Biochemist: The target is a beta-galactosidase C-terminal domain-containing protein from Planctomycetota.

Target sequence: MIEEGTWAWLEIGESDLFAGPLPESVACSAFANRELYLVLANYGQAPASVETSGKYVPVAEPSAAGATRWDLEARSLRILRRCDV

Starting nanobody, numbered sequentially along the chain: QVQLVETGGGLVQAGGSLRLSCAASGRTFSDLPIAWFRQAPGTEREFVALIVGERITDYADSVKGRFVISRDNDKNMAYLQMNSLKSEDTAIYYCGATRPESDIISLDASGFDYWGQGTQVTVSS

Predicted starting complex, target first:
């Protein structure tokens, strides 16, 4: 039924990925291919913070300690990979 | 280095459609953000659309519902389908890409390190 690589953010609710509601200026997309990835984009003019339900690492820092709190600069996005540290 | 080449621009009547292509060469990367910007004479480059991976998209308010960004990572191609074109869409369209090692990307032109030469889109009334 569900096809590989066709995960969309609409099929994974925000309540499953985050500890609380996202700030209004923050959008999330998730996709999976062997790993779960999040894109968090802050479209607002002020910094925002997001708390995830699971632990993630930046895709550019795969050896980092996993974290659940993510600070997003104004007008920026981050790309994260799920880790089950 | 990444090299980007835009194609598909041209002259089109208002209400018409065009499909722009952005070919990337050099390093191959499937998860990097690719964006389209545009620049009309006397203006700064304006954000148009962004795609990360194959399905994560964002659009400027002025093009939402009319433009669709997509990519084919196997071919290192990104596409911008432009529908219901208006004279205000007349501009040089550029595709931009970020460095492969970035995980924090600004959502303006400064967040993109590689650019193509641009392709002209002209919408006549």
């Amino acid at each position: 039924m569900i096809e590989e690589g066709t995960w969309a953010w609409l099929e994974i609710g925000e309540s499953d990925l985050f500890a609380g509601p996202l700030p209004e200026s923050v959008a999330c997309s998730a996709f999976a291919n062997r790993e779960l990835y999040l894109v968090l984009a802050n479209y607002g003019q002020a910094p925002a913070s997001v708390e995830t339900s699971g632990k993630y690492v930046p895709v550019a820092e795969p050896s980092a300690a996993g974290a659940t709190r993510w600070d997003l600069e104004a007008r920026s996005l981050r790309i994260l990979r799920r880790c089950d540290v | 280095q990444v090299q980007l080449v835009e194609t598909g621009g041209g002259l089109v009547q208002a209400g018409g459609s065009l499909r722009l292509s952005c070919a990337a060469s050099g390093r191959t990367f499937s998860d990097l953000p690719i964006a389209w910007f545009r620049q009309a004479p006397g203006t700064e480059r304006e954000f148009v659309a962004l795609i990360v991976g194959e399905r994560i998209t964002d659009y400027a308010d002025s093009v939402k519902g009319r433009f669709v960004i997509s990519r084919d990572n196997d071919k290192n191609m990104a596409y911008l389908q432009m529908n219901s074109l208006k004279s205000e869409d007349t501009a040089i369209y550029y595709c931009g890409a970020t460095r492969p090692e970035s995980d924090i990307i600004s959502l303006d032109a400064s967040g993109f390190d590689y650019w193509g030469q641009g392709t002209q889109v002209t919408v006549s009334s």

Structural biologist: All structures and binding outcomes here are computed predictions, not measurements.

Biochemist: Is predicted binding enhanced by the binder substitutions R55F in CDR2 and P100Y in CDR3?

Structural biologist: Yes, greatly, making this the current lead. Neither original residue has a steady target contact, nor does Y100, but F55 packs against target I2 and Y37. The pose shifts: binder L50 reaches target L77, and binder I56 reaches Y37 and I79. Binder D58 loses its packing on target Y43, and binder D103 its backbone hydrogen bond to I79. The new hydrophobic packing plausibly helps, though neither substitution can be credited alone.

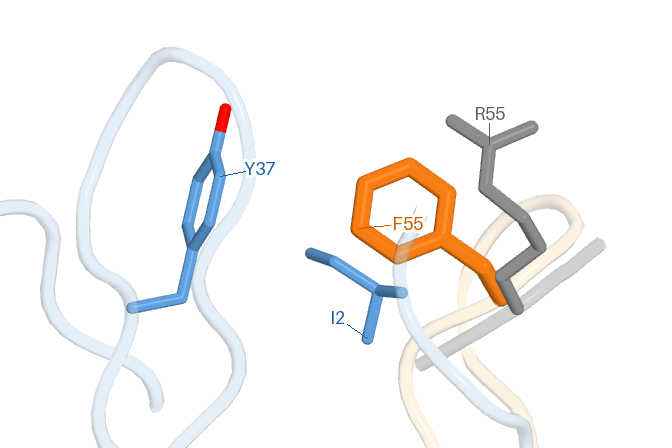
R55F near target I2 and Y37, with the old binder laid onto the new pose, the old side chain gray, the new one orange and target residues blue. Throughout, dashed lines are the polar contacts of just the one model drawn; the text counts only contacts that most of the models share.

Biochemist: Does D103Q, in CDR3, make this a better binder in the predictions?

Structural biologist: No, a much worse one. Binder D103 touches target P58 and forms a salt bridge with R78, despite the like charge of E61 nearby. Glutamine keeps P58 and hydrogen-bonds to E61 and R78, but cannot pair charges, and binder F55 loses target I2. The longer side chain may fit poorly; how much the charge matters is unclear.

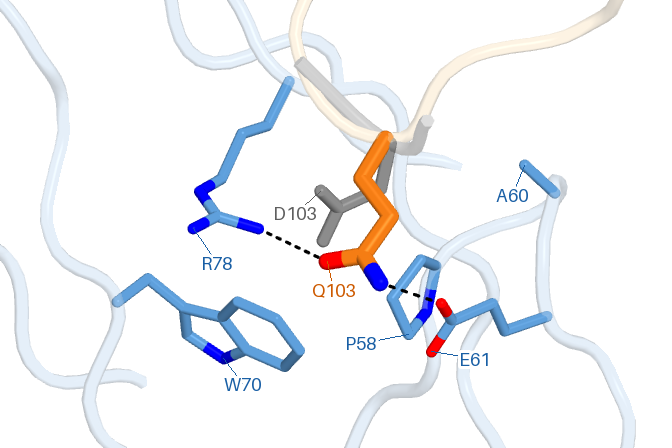
D103Q beside target P58, E61 and R78.

Biochemist: What is the expected binding outcome of I56T, in CDR2?

Structural biologist: Probably much diminished binding. Isoleucine packs against target Y37 and I79, whereas threonine, in a shifted pose, meets A27 and Y43 and hydrogen-bonds to S29. Neighboring contacts rearrange, with binder L50 leaving target L77 and binder V52 leaving I79. I infer that a larger, nonpolar side chain holds this loop in place.

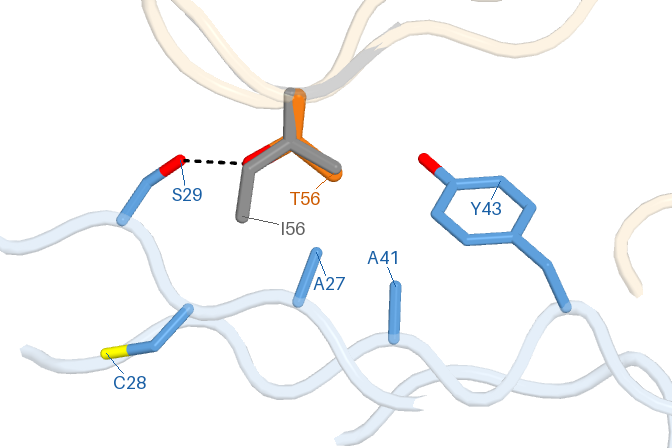
I56T near target A27, S29 and Y43, with the old binder laid onto the new pose.

Biochemist: Is modelled binding enhanced by F55T with I105E, in CDR3?

Structural biologist: No, sharply diminished, and the binder cannot be placed reliably. In the current lead, F55 packs against target I2 and Y37, while binder I105 rests on target L77 and shares a backbone hydrogen bond with it. Both substitutions put polar groups where nonpolar ones were packing, so either could be responsible.

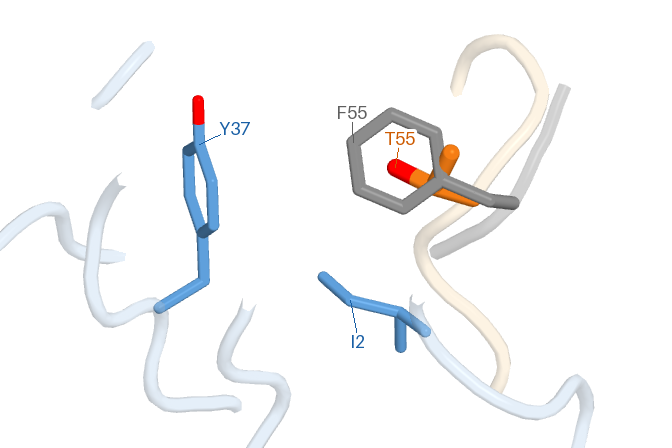
F55T near target I2 and Y37, with the variant laid onto the earlier pose.

Biochemist: Do I51H in CDR2 and L107D in CDR3 make a better predicted binder?

Structural biologist: No, a far worse one, again without a trustworthy pose. Binder I51 has no steady target contact, but L107 nestles among target Y43, R75, S76 and L77, with a backbone hydrogen bond to R75. Burying a carboxylate there would be costly, although I51H might also disturb the nanobody's fold.

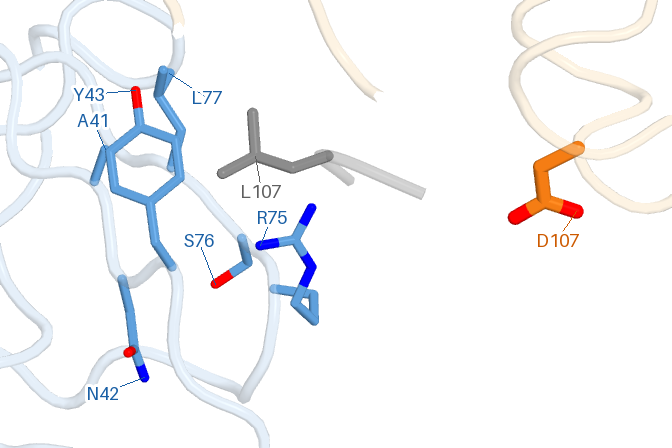
L107D near target Y43, R75, S76 and L77, with the variant laid onto the earlier pose.

Biochemist: What is the expected outcome of D103S with L107K?

Structural biologist: Probably much weaker binding, with no dependable pose. Serine cannot reproduce the salt bridge to target R78, and lysine brings positive charge to leucine's site beside target R75. Variants with either charge at binder position 107 fare badly, suggesting a nonpolar preference, but each carries another substitution.

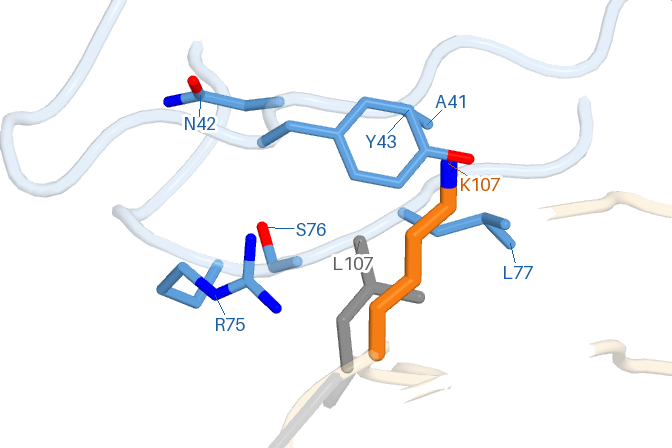
L107K near target Y43, R75, S76 and L77, with the variant laid onto the earlier pose.

Biochemist: Is predicted binding enhanced by I105T alone?

Structural biologist: No, strongly diminished. Threonine keeps the backbone hydrogen bond to target L77 but loses isoleucine's packing against it. The pose shifts, separating binder F55 from target I2 and binder I104 from target E73. Backbone pairing apparently needs support from a well-fitting hydrophobic side chain.

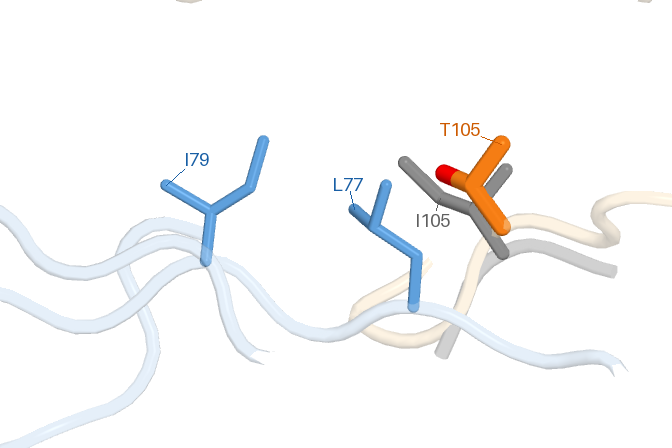
I105T beside target L77 and I79.

Biochemist: Does D58T, in CDR2, make a better binder in the predictions?

Structural biologist: Yes, it does, and it becomes the current lead. Aspartate lies against target V39 and L77 and hydrogen-bonds to Y43, while threonine only grazes them. Added contact cannot explain the gain. More likely, it helps to remove a charge from largely nonpolar surroundings, where it must give up water.

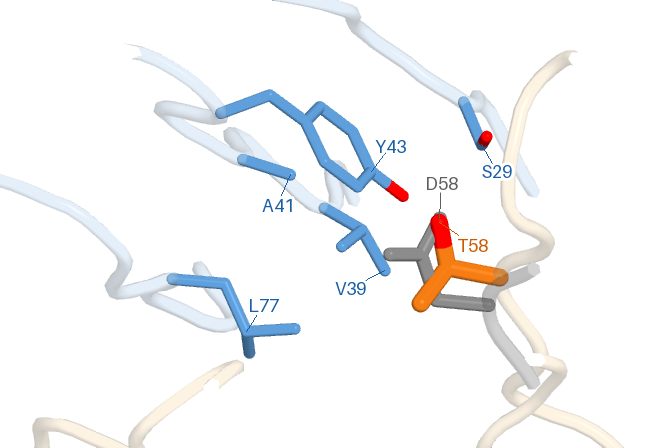
D58T near target V39, Y43 and L77.

Biochemist: What should we expect from L50Y with G53I, both in CDR2?

Structural biologist: Probably much diminished binding. Tyrosine packs against target L77 just as leucine does, and binder position 53 has no steady target contact either way, so the contacts don't explain it. The ring may crowd the interface, or the loop may need glycine's flexibility.

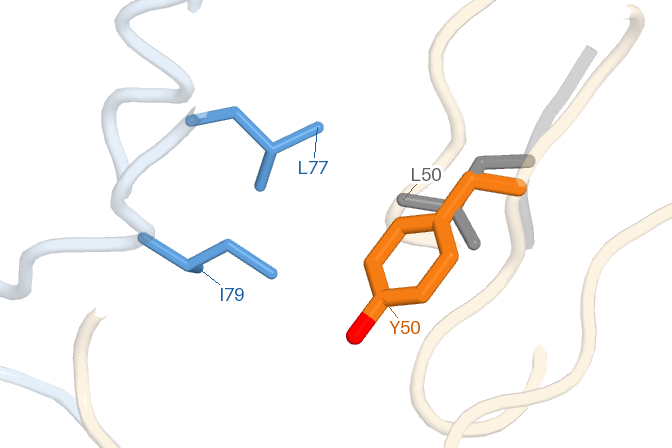
L50Y beside target L77 and I79.

Biochemist: Is modelled binding enhanced by G53N with D103Y?

Structural biologist: No, greatly diminished. Binder N53 stays clear of the target. Y103 packs against target A60 and E61 and hydrogen-bonds to E61, giving up P58 and the R78 salt bridge. Binder Y100 also loses the contact it has by now with A60. Bulk at 103 may be unwelcome, but replacing glycine could contribute too.

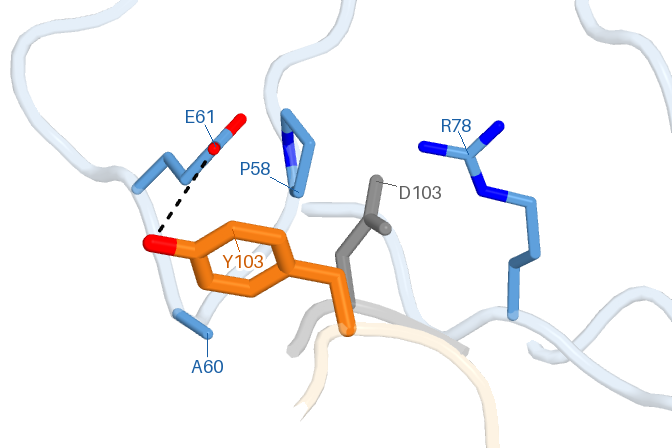
D103Y among target P58, A60, E61 and R78.

Biochemist: Does T57P in CDR2, together with D103N, make a better predicted binder?

Structural biologist: No, a worse one. Binder T57 only brushes target S29, F31 and V39. Proline packs against target W7, which binder F55 and I56 also engage, while I56 leaves Y37. Asparagine keeps target P58 and trades the salt bridge for hydrogen bonds to E61 and R78. The cost could lie in either region.

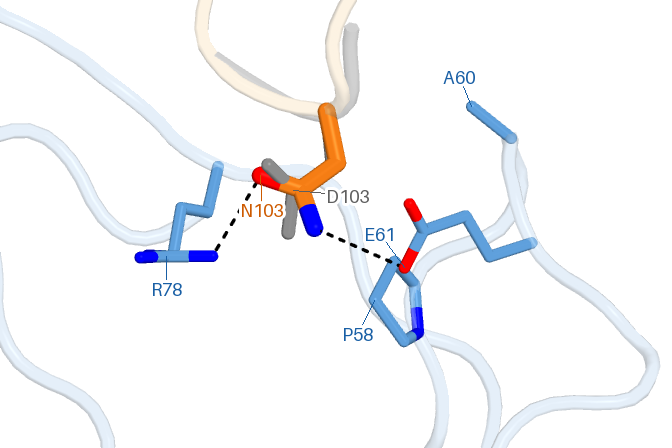
D103N beside target P58, E61 and R78.

Biochemist: What is the expected outcome of F55E with Y100L?

Structural biologist: Probably diminished binding. In the current lead, F55 sits among target W7, F31 and Y37; glutamate keeps only W7. Leucine loses tyrosine's contact with target A60, and binder F47 leaves target Y43. A carboxylate seems a poor partner for an aromatic patch, though this step doesn't isolate it.

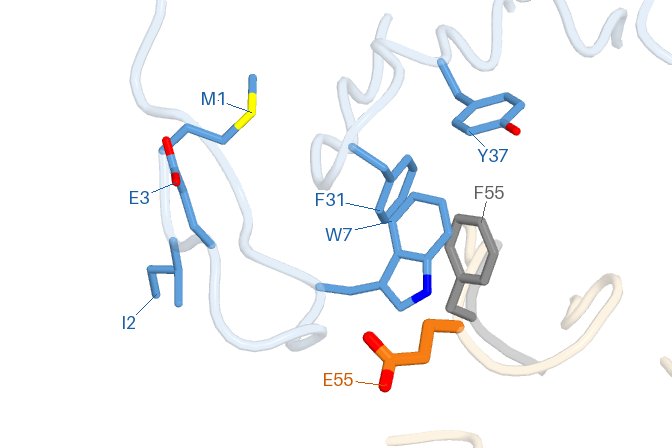
F55E near target W7, F31 and Y37.

Biochemist: Is predicted binding enhanced by T58H with I104T, in CDR3?

Structural biologist: Yes, enhanced, and both carry forward in the current lead. Where threonine hardly reaches the target, H58 hydrogen-bonds to target S29 and Y43 and packs against V39, A41 and Y43. Binder T104 touches target R78 as isoleucine did, while binder F47 loses Y43. Histidine can fill space and hydrogen-bond without a charge, so it is the likelier contributor, though that remains an inference.

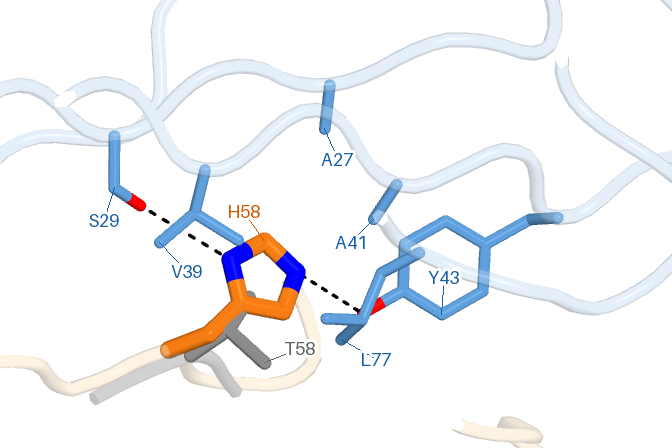
T58H among target S29, V39, A41 and Y43.

Biochemist: Do D103E and I105W make a better binder in the predictions?

Structural biologist: No, a much worse one. Glutamate keeps the salt bridge to target R78 but now presses against the like-charged E61. Tryptophan retains the packing and backbone bond with target L77 and adds I79. Charge repulsion or excess bulk may outweigh the extra contact.

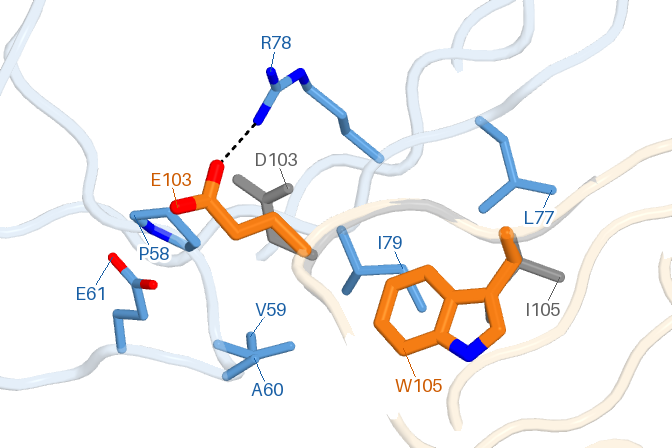
D103E and I105W near target P58, E61, L77, R78 and I79.

Biochemist: What is the expected outcome of Y100F?

Structural biologist: Probably unchanged binding, so the current lead stays. Tyrosine now packs against target V59 and A60, while phenylalanine makes no steady contact. Those contacts and the hydroxyl appear to add little.

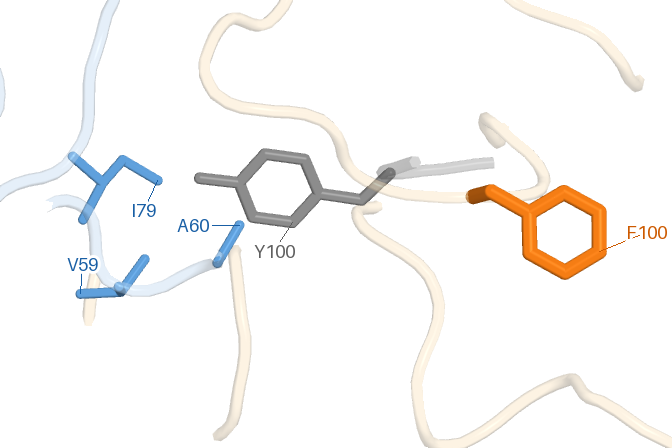
Y100F near target V59 and A60.

Biochemist: Is modelled binding enhanced by T104L with L107N?

Structural biologist: No, severely diminished, and no reliable pose emerges. Binder T104 lies against target R78, and binder L107 against Y43, R75 and S76. Since the similar isoleucine was accommodated at 104, I suspect the polar asparagine, though T104L isn't cleared.

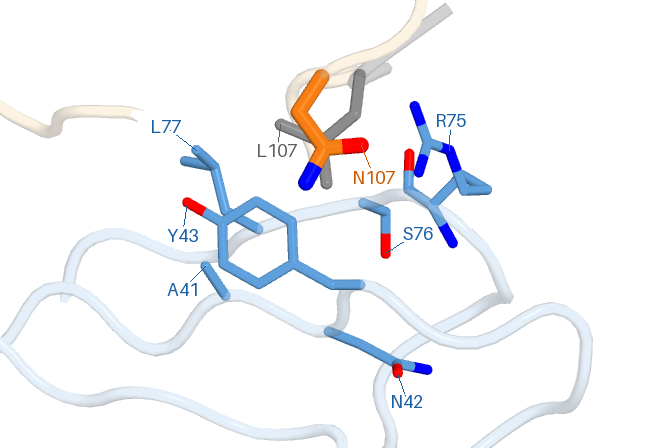
L107N near target Y43, R75 and S76, with the variant laid onto the earlier pose.

Biochemist: Does L50M with S106N, in CDR3, make a better predicted binder?

Structural biologist: No, a worse one. Methionine keeps leucine's contact with target L77, and asparagine, like serine, only skims target R75 and S76. Binder L107 even regains L77, so the contacts leave the decline unexplained.

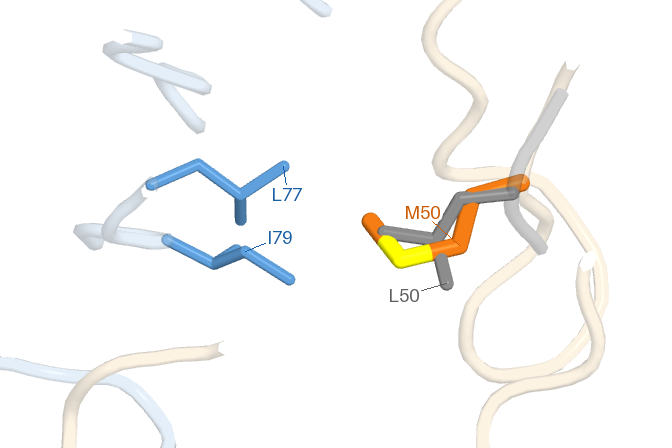
L50M beside target L77 and I79.

Biochemist: What is the expected outcome of L50M with D103T?

Structural biologist: Probably unchanged binding, and neither is kept. Methionine again rests on target L77. Threonine packs against target P58 and E61 and hydrogen-bonds to R78, so the salt bridge seems dispensable when a compact polar residue takes over. This also casts suspicion on S106N in the previous step, unless the substitutions here offset each other.

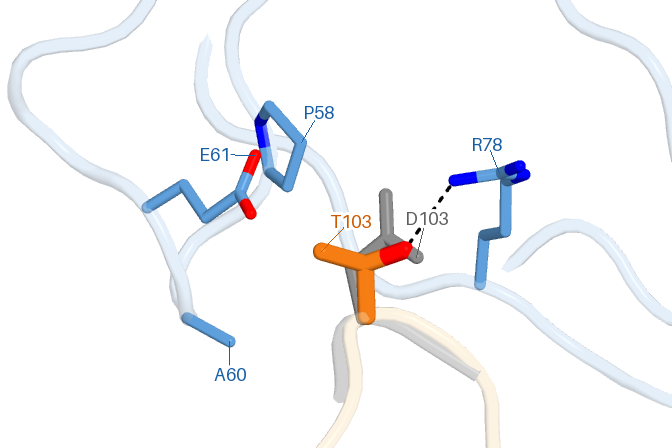
D103T beside target P58, E61 and R78.

Biochemist: Which design comes out best, and what does this target want?

Structural biologist: The current lead, which differs from the start by R55F, D58H, P100Y and I104T. It has far better predicted binding and a confidently modelled interface.

Final sequence: QVQLVETGGGLVQAGGSLRLSCAASGRTFSDLPIAWFRQAPGTEREFVALIVGEFITHYADSVKGRFVISRDNDKNMAYLQMNSLKSEDTAIYYCGATRYESDTISLDASGFDYWGQGTQVTVSS

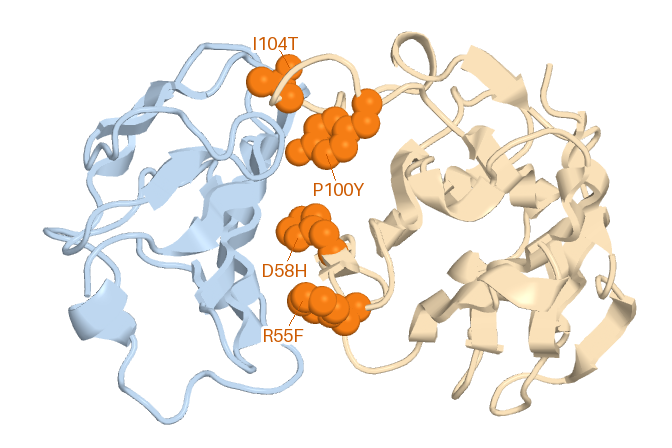
The final complex, with the target pale blue, the binder pale orange and side chains that differ from the start as orange spheres.

Structural biologist: The predictions favor a CDR3 that pairs its backbone with target R75 and L77, supported by medium-sized hydrophobic side chains: binder I105 on L77, and binder L107 against Y43, R75 and S76. Binder D108 adds a salt bridge to R75, though it is never varied. Position 103 suits a compact partner for target R78, aspartate or possibly threonine, while tyrosine and phenylalanine do about equally well at 100.

In CDR2, they favor aromatic F55 and aliphatic I56 against target F31 and Y37, with binder L50 and V52 covering target L77 and I79. Histidine fares best at binder position 58, between target S29 and Y43.

They argue against threonine at binder positions 56 and 105, and glutamine at 103. On the weaker evidence of paired substitutions, they also disfavor polar or charged residues at 55 and 107, large rings at 50, 103 and 105, and replacing G53.